Engineer: A tryptophan sits in a helix of this site, among acidic and hydrophobic neighbors. The target is a bacterial HEAT repeat domain-containing protein: MRDRYEPESAFVKAIIAEEVPLSGSEWADHNLQRLIELTRDDIVSNRDWAAFLLAQEDADTPAVRDALLHAASDREAIVRAEAVLGLAKRDALLA

The starting nanobody, numbered sequentially rather than by an antibody scheme, is: EVQLVESGGGTVQPGGSLRLSCEVSGTSFDIYAMGWDRQAPGKQRELVATIFSAGITAYADSVKGRFAISRDKDKNTVYLEMNNLKPEDTAVYYCDVREVDLETRARYRSWGQGTQVTVSS

A model of the two together, with the target as the first chain:
Amino acid sequence: MRDRYEPESAFVKAIIAEEVPLSGSEWADHNLQRLIELTRDDIVSNRDWAAFLLAQEDADTPAVRDALLHAASDREAIVRAEAVLGLAKRDALLA
Amino acid sequence: EVQLVESGGGTVQPGGSLRLSCEVSGTSFDIYAMGWDRQAPGKQRELVATIFSAGITAYADSVKGRFAISRDKDKNTVYLEMNNLKPEDTAVYYCDVREVDLETRARYRSWGQGTQVTVSS
């Protein structure tokens, strides 16, 4: 009884498939900004995946940290947990 | 095949306690979280508690301070201690496991058949 857990957003699906870059391209900053906005989406699977993908992103910018901080107060416990993990990873790298 | 075996459900009076257990086997990828969802009649399934492999826990607001999740890393077993139970906690409780394929970033959810918890006077 295993279900593949997928977001509803086609944009997020494209990031997972590595068809949409988050770094190393002239469009990467726009794509990263769109992903950050999805941490505030109405749909839980999109917020969950956005926090998860941001947590894995190497870029440590104020915008990413702010998005994870906001997600750490999400109404859904799983989104909060993903955000806390992402923030903890960044604090370890800065220490 | 992923197998999740829940136990520990039952009927208790308001204010009572129960301890749920779930043994997980047959996973194909890295387990990054284990937890409990519940579904009451006529309601949507909701997350109750989850514990990440790093030890971070998260709880639904309705159970904070009353429920405690823990994990035995050696056995891939997750526990839910439920205290001060209320009639609104009545539901089928499902153990779940969240896996990630580190190579592809694919994420998977698996869950068991559920165990009934009934809180009634």

Analyst: Every structure and binding outcome here comes from a prediction model, not from measurement. Each candidate is compared with the reference, the leading design at that point.

Engineer: What about F29W+R107Y? The binder's F29 rests on target R2. Its R107, in CDR3, forms salt bridges with target D48 and E82, lies against Y5, W49 and F52, and pairs backbones with Y5.

Analyst: The candidate is inferior by the score, and its pose is uncertain. Tyrosine cannot replace those salt bridges, a plausible cause, though F29W may contribute.

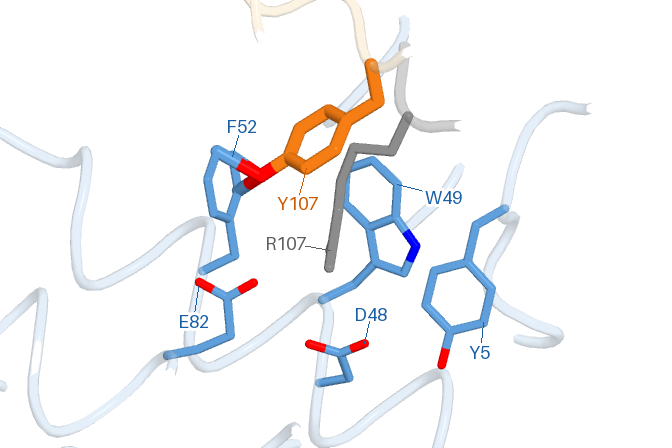
R107Y beside target Y5, D48, W49, F52 and E82, with the old side chain gray, the new one orange and the target blue. In every panel, a dashed line is a polar contact in that particular model; a bond that most other predictions lack is treated as absent in the text.

Engineer: And Y32H+A58I+Y108S? Binder Y32 grazes target E82, A58 meets A77, and Y108 lies across R2 and R4.

Analyst: The calculation disfavors it and gives no reliable placement. Serine may leave those arginines uncovered, but the three effects cannot be separated.

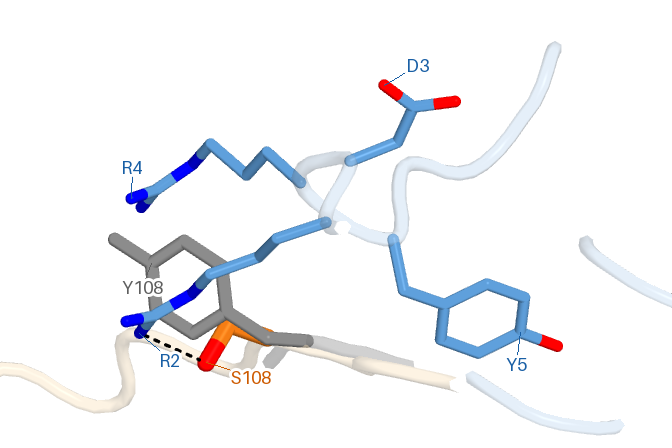
Y108S with target R2, D3, R4 and Y5.

Engineer: What does R107N do alone, at the position bridging target D48 and E82?

Analyst: It is less likely to bind, by the model, with no trustworthy pose. Asparagine is short and neutral, so this pocket probably wants arginine's reach along the aromatic rings and its charge between the acids.

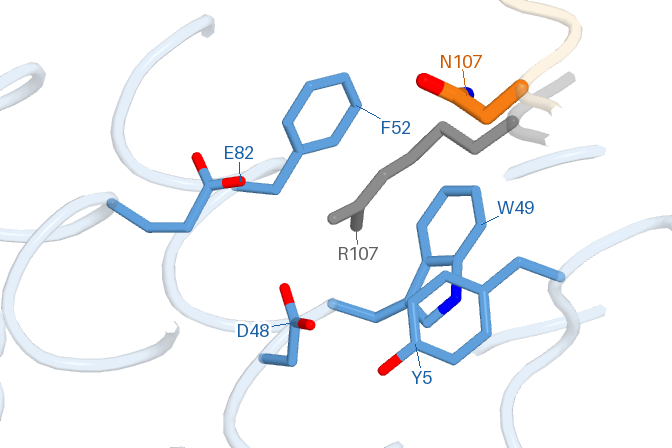
R107N overlaid on the reference pose, near target Y5, D48, W49, F52 and E82.

Engineer: How about V100N+R109K, both in CDR3? V100 brushes target F52, while R109 pairs backbones with D3 and leans on Y5.

Analyst: This pair is favored by the calculation and becomes the reference. N100 lies against target F52 and hydrogen-bonds to E82. K109 keeps the backbone bond but loses Y5. A polar partner for E82 may explain the gain, though neither mutation is isolated.

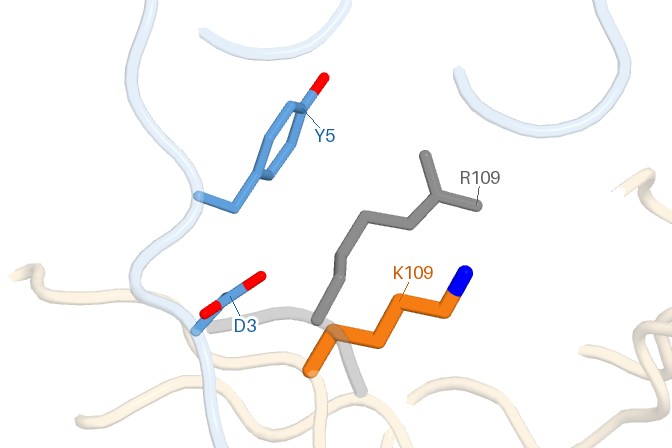
R109K with target D3 and Y5.

Engineer: Then A54I+D101Y+L102P? A54, in CDR2, touches target A81, V84 and L85. In CDR3, D101 has no lasting contact and L102 meets target F52.

Analyst: Superior by the score, so all three carry forward. I54 covers the same hydrophobic patch, perhaps filling it better. P102 touches target F52 and Q56 and may stiffen the loop, while Y101 skims R2 and F52. Binder Y32 and Y108 also gain hydrogen bonds to target E82 and R4, respectively. The credit belongs to the set.

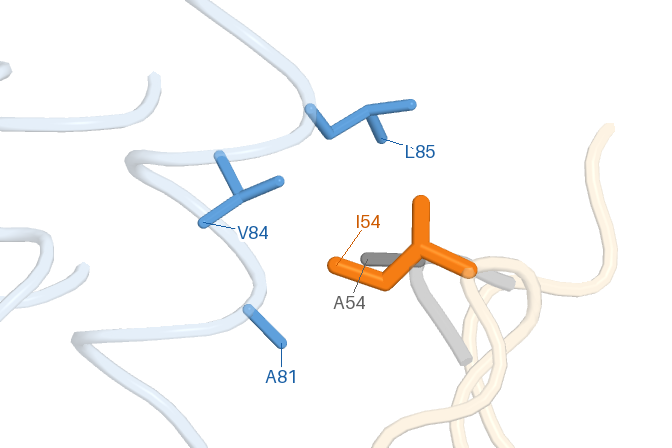
A54I with target A81, V84 and L85.

Engineer: What of S28I, at a CDR1 position with no stable target contact?

Analyst: The score is essentially unchanged, and the reference stays. I28 finds no partner either, which probably explains the indifference.

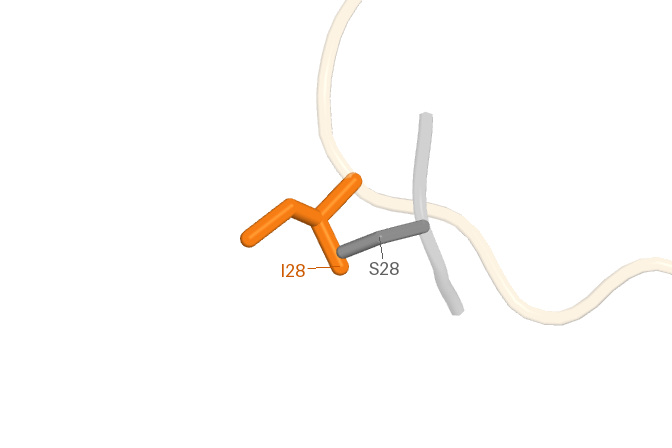
S28I, with no target residue near enough to draw.

Engineer: And I54L+Y101L? I54 covers target A81, V84 and L85, and Y101 lightly touches R2 and F52.

Analyst: By the model, it is far less likely to bind, and no dependable pose emerges. Leucine's different branching could fit the patch poorly, or the tyrosine could matter more than its light contacts suggest.

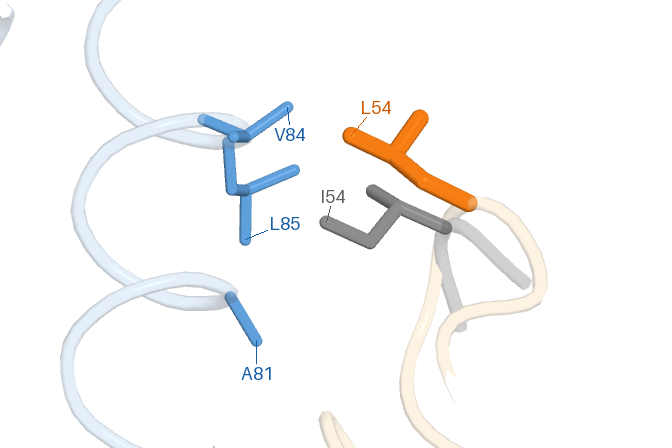
I54L overlaid on the reference pose, near target A81, V84 and L85.

Engineer: What happens with A106Y+S110L in CDR3? A106 just reaches target R4, and S110 sits against R2.

Analyst: The calculation strongly disfavors it and cannot place the binder convincingly. Both side chains grow beside the stretch that pairs with the target's strand, so crowding is a reasonable guess.

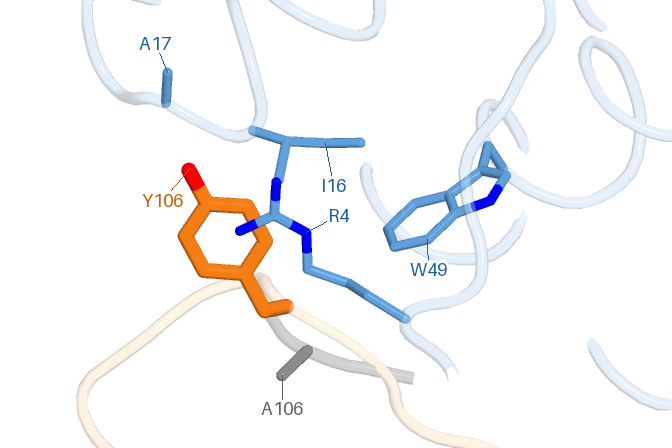
A106Y with target R4, I16, A17 and W49.

Engineer: Consider Y32I+I56L. Y32, in CDR1, contacts target A81, E82 and L85, hydrogen-bonding to E82 and the backbones of I78 and E82. I56, in CDR2, touches R80 and A81.

Analyst: It is more likely to bind, by the model, and takes over as the reference. I32 keeps only L85, and L56 keeps R80. Elsewhere, binder Y101 gains a hydrogen bond to target R2, and R107 nestles against D48. The lost bonds make this hard to explain, but a smaller residue at 32 may let CDR3 settle better.

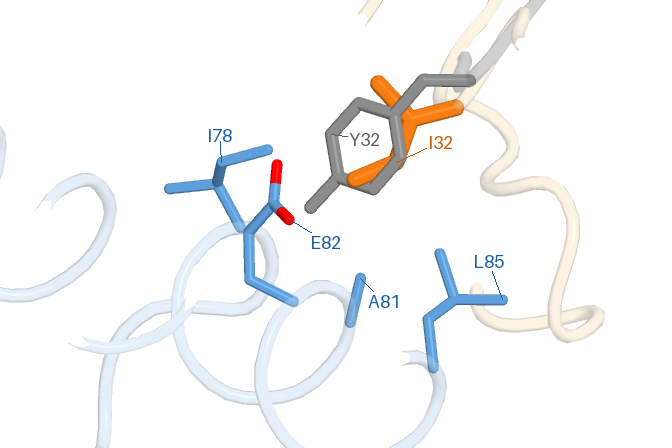
Y32I with target I78, A81, E82 and L85.

Engineer: And D30S, in CDR1, where the aspartate makes no persistent contact?

Analyst: The calculation favors it, making it the new reference. S30 stays off the target too, while binder E1 now meets target R2. Removing negative charge might help against an acidic target, but the contacts do not establish why.

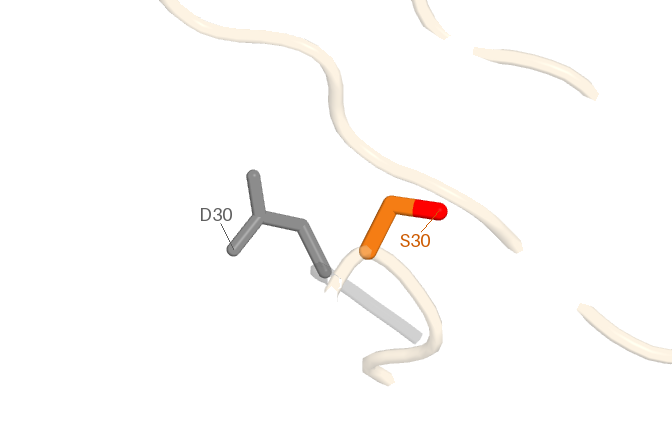
D30S, with no target residue within drawing range.

Engineer: How does L56R+N100R fare? L56 rests on target A77 and R80, and N100 touches target F52 and hydrogen-bonds to E82.

Analyst: It is far inferior by the score. R100 keeps target F52 and forms a salt bridge with E82, but R56 has no steady partner, and binder K109 loses a contact with Y5. Target R80 may repel R56, or R100 may compete with R107 for E82.

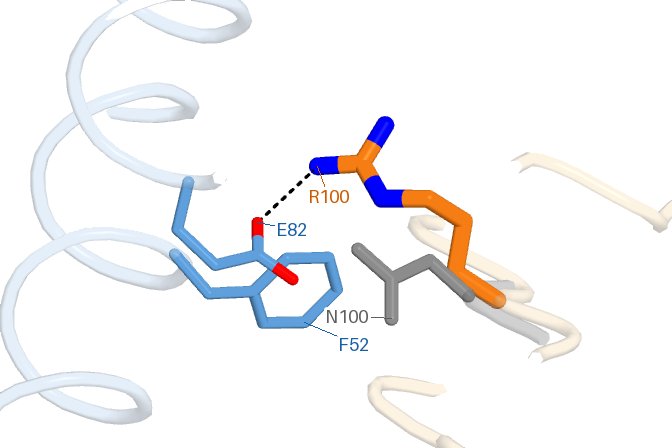
N100R with target F52 and E82.

Engineer: What about I32V+I54F? Both isoleucines touch target L85, and I54 also meets A81 and V84.

Analyst: Disfavored by the calculation. The replacements keep the same partners, though binder L56 loses target A77. Valine may underfill its spot, or the ring may displace CDR2.

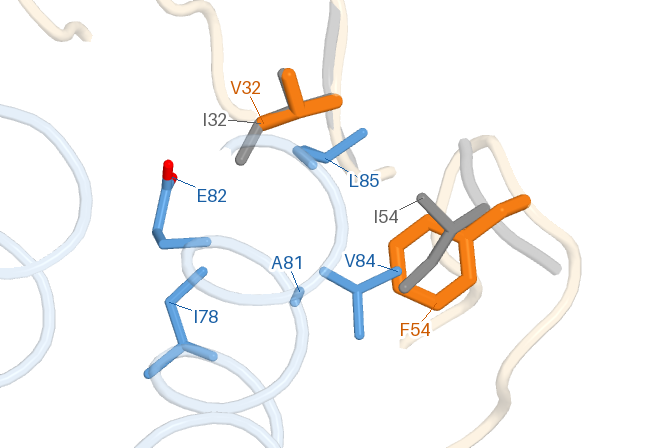
I32V+I54F with target I78, A81, E82, V84 and L85.

Engineer: And I54W+L56Y, changing the CDR2 residues over the target's A81, V84 and L85 patch and its A77 and R80?

Analyst: The model makes it much less likely to bind. W54 keeps the patch, Y56 hydrogen-bonds to R80, and binder E1 forms a salt bridge with R2, but binder F52 loses target I78. The added bulk probably shifts CDR2 on the helix.

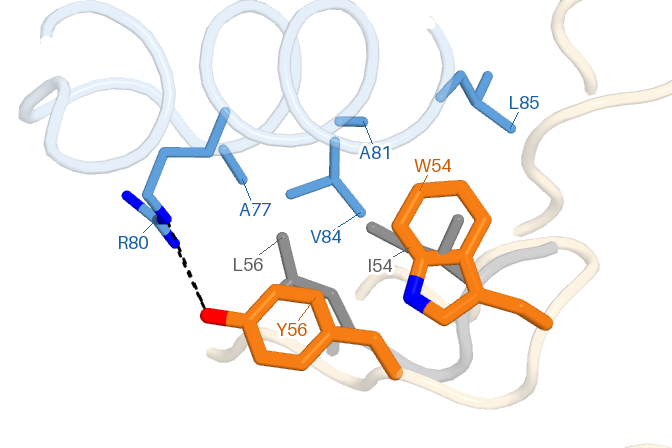
I54W+L56Y with target A77, R80, A81, V84 and L85.

Engineer: What does I32W do, where isoleucine touches only target L85?

Analyst: By the score, it is greatly inferior. W32 reaches target I78, A81 and E82 instead, while binder R107 loses its close fit against D48 and E82. The large ring seems to disturb the arginine's pocket, so extra contacts can be costly.

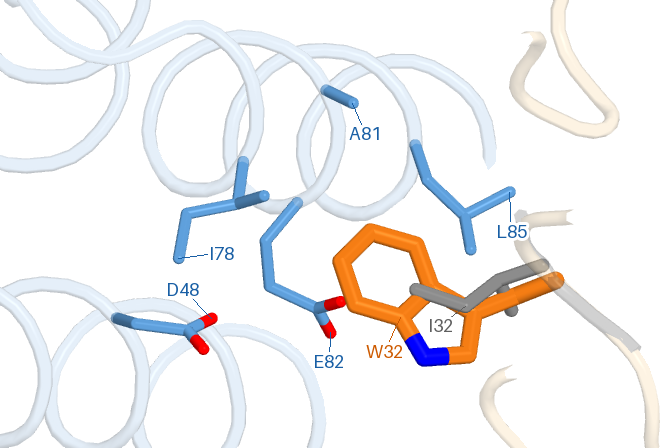
I32W with target D48, I78, A81, E82 and L85.

Engineer: And F52M? The binder's own F52, in CDR2, lies over target A77, I78 and A81.

Analyst: It is less likely to bind, by the model. M52 keeps all three partners, but binder L56 slips off A77. A rigid, flat ring probably covers these residues better than a flexible chain.

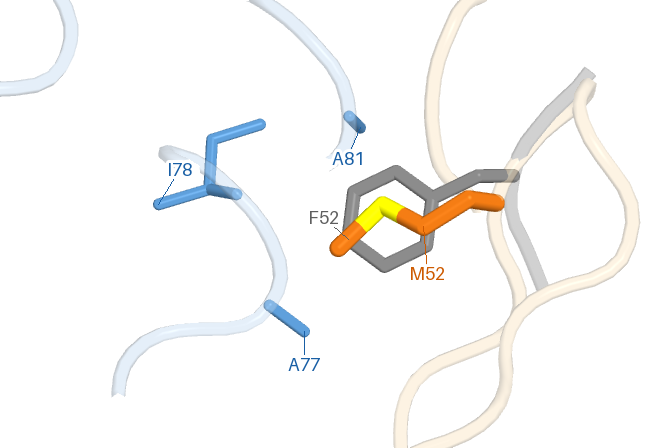
Binder F52M with target A77, I78 and A81.

Engineer: How about L56I+K109R? L56 meets target A77 and R80, and K109 pairs backbones with D3 and touches Y5.

Analyst: The calculation puts it about level, so the reference holds. I56 trades A77 for A81, and R109 keeps both partners. Both swaps look tolerated, which suggests the earlier gains owe more to V100N and Y32I, unless the effects cancel here.

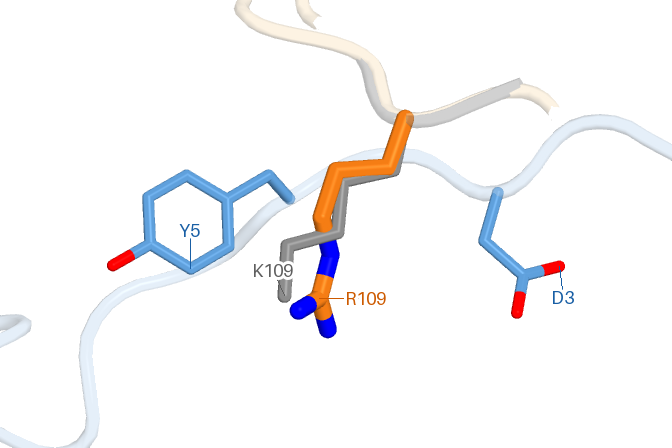
K109R with target D3 and Y5.

Engineer: And F52Y+Y108F? Binder F52 covers target A77, I78 and A81, while Y108 lies on R2 and R4 and hydrogen-bonds to R4.

Analyst: It is about as likely to bind, by the model, and is not adopted. Y52 adds a hydrogen bond to the I78 backbone, while F108 loses the one to R4. Both rings keep their neighbors, so the hydroxyls may be secondary or may offset each other.

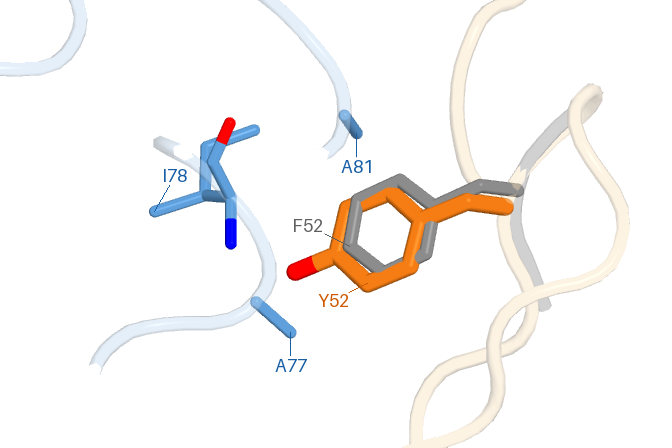
Binder F52Y with target A77, I78 and A81.

Engineer: Which design leads overall?

Analyst: The one carrying D30S+Y32I+A54I+I56L+V100N+D101Y+L102P+R109K. It is far superior to the start by the score, with a confidently predicted interface: EVQLVESGGGTVQPGGSLRLSCEVSGTSFSIIAMGWDRQAPGKQRELVATIFSIGLTAYADSVKGRFAISRDKDKNTVYLEMNNLKPEDTAVYYCDVRENYPETRARYKSWGQGTQVTVSS

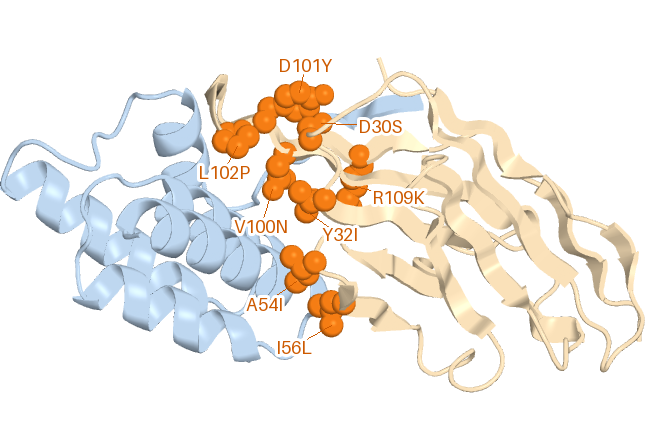
The final complex, target pale blue and binder pale orange, with side chains that differ from the start as orange spheres.

Engineer: So what does this target want from a binder?

Analyst: The predictions favor an arginine at binder 107, reaching past target Y5, W49 and F52 to D48 and E82. Around it, CDR3 pairs backbones with the target's N-terminal strand, with an aromatic at 108 and lysine or arginine at 109. The favored loop also carries N100 for target E82, Y101 for R2 and P102 for F52 and Q56. Binder E99 bridges to target R2 and R105 holds the I15 backbone, though neither is varied.

On the target helix from A77 to L85, the predictions favor an aromatic ring at binder 52, isoleucine at 32 and 54, and leucine or isoleucine at 56. Away from the interface, serine beats aspartate at 30. They disfavor replacing R107, tryptophan at 32 and methionine at 52. Less certainly, because these mutations come in pairs, they argue against leucine at 54 and 101, large rings at 54 and 56, arginines at 56 and 100, and bulk at 106 and 110.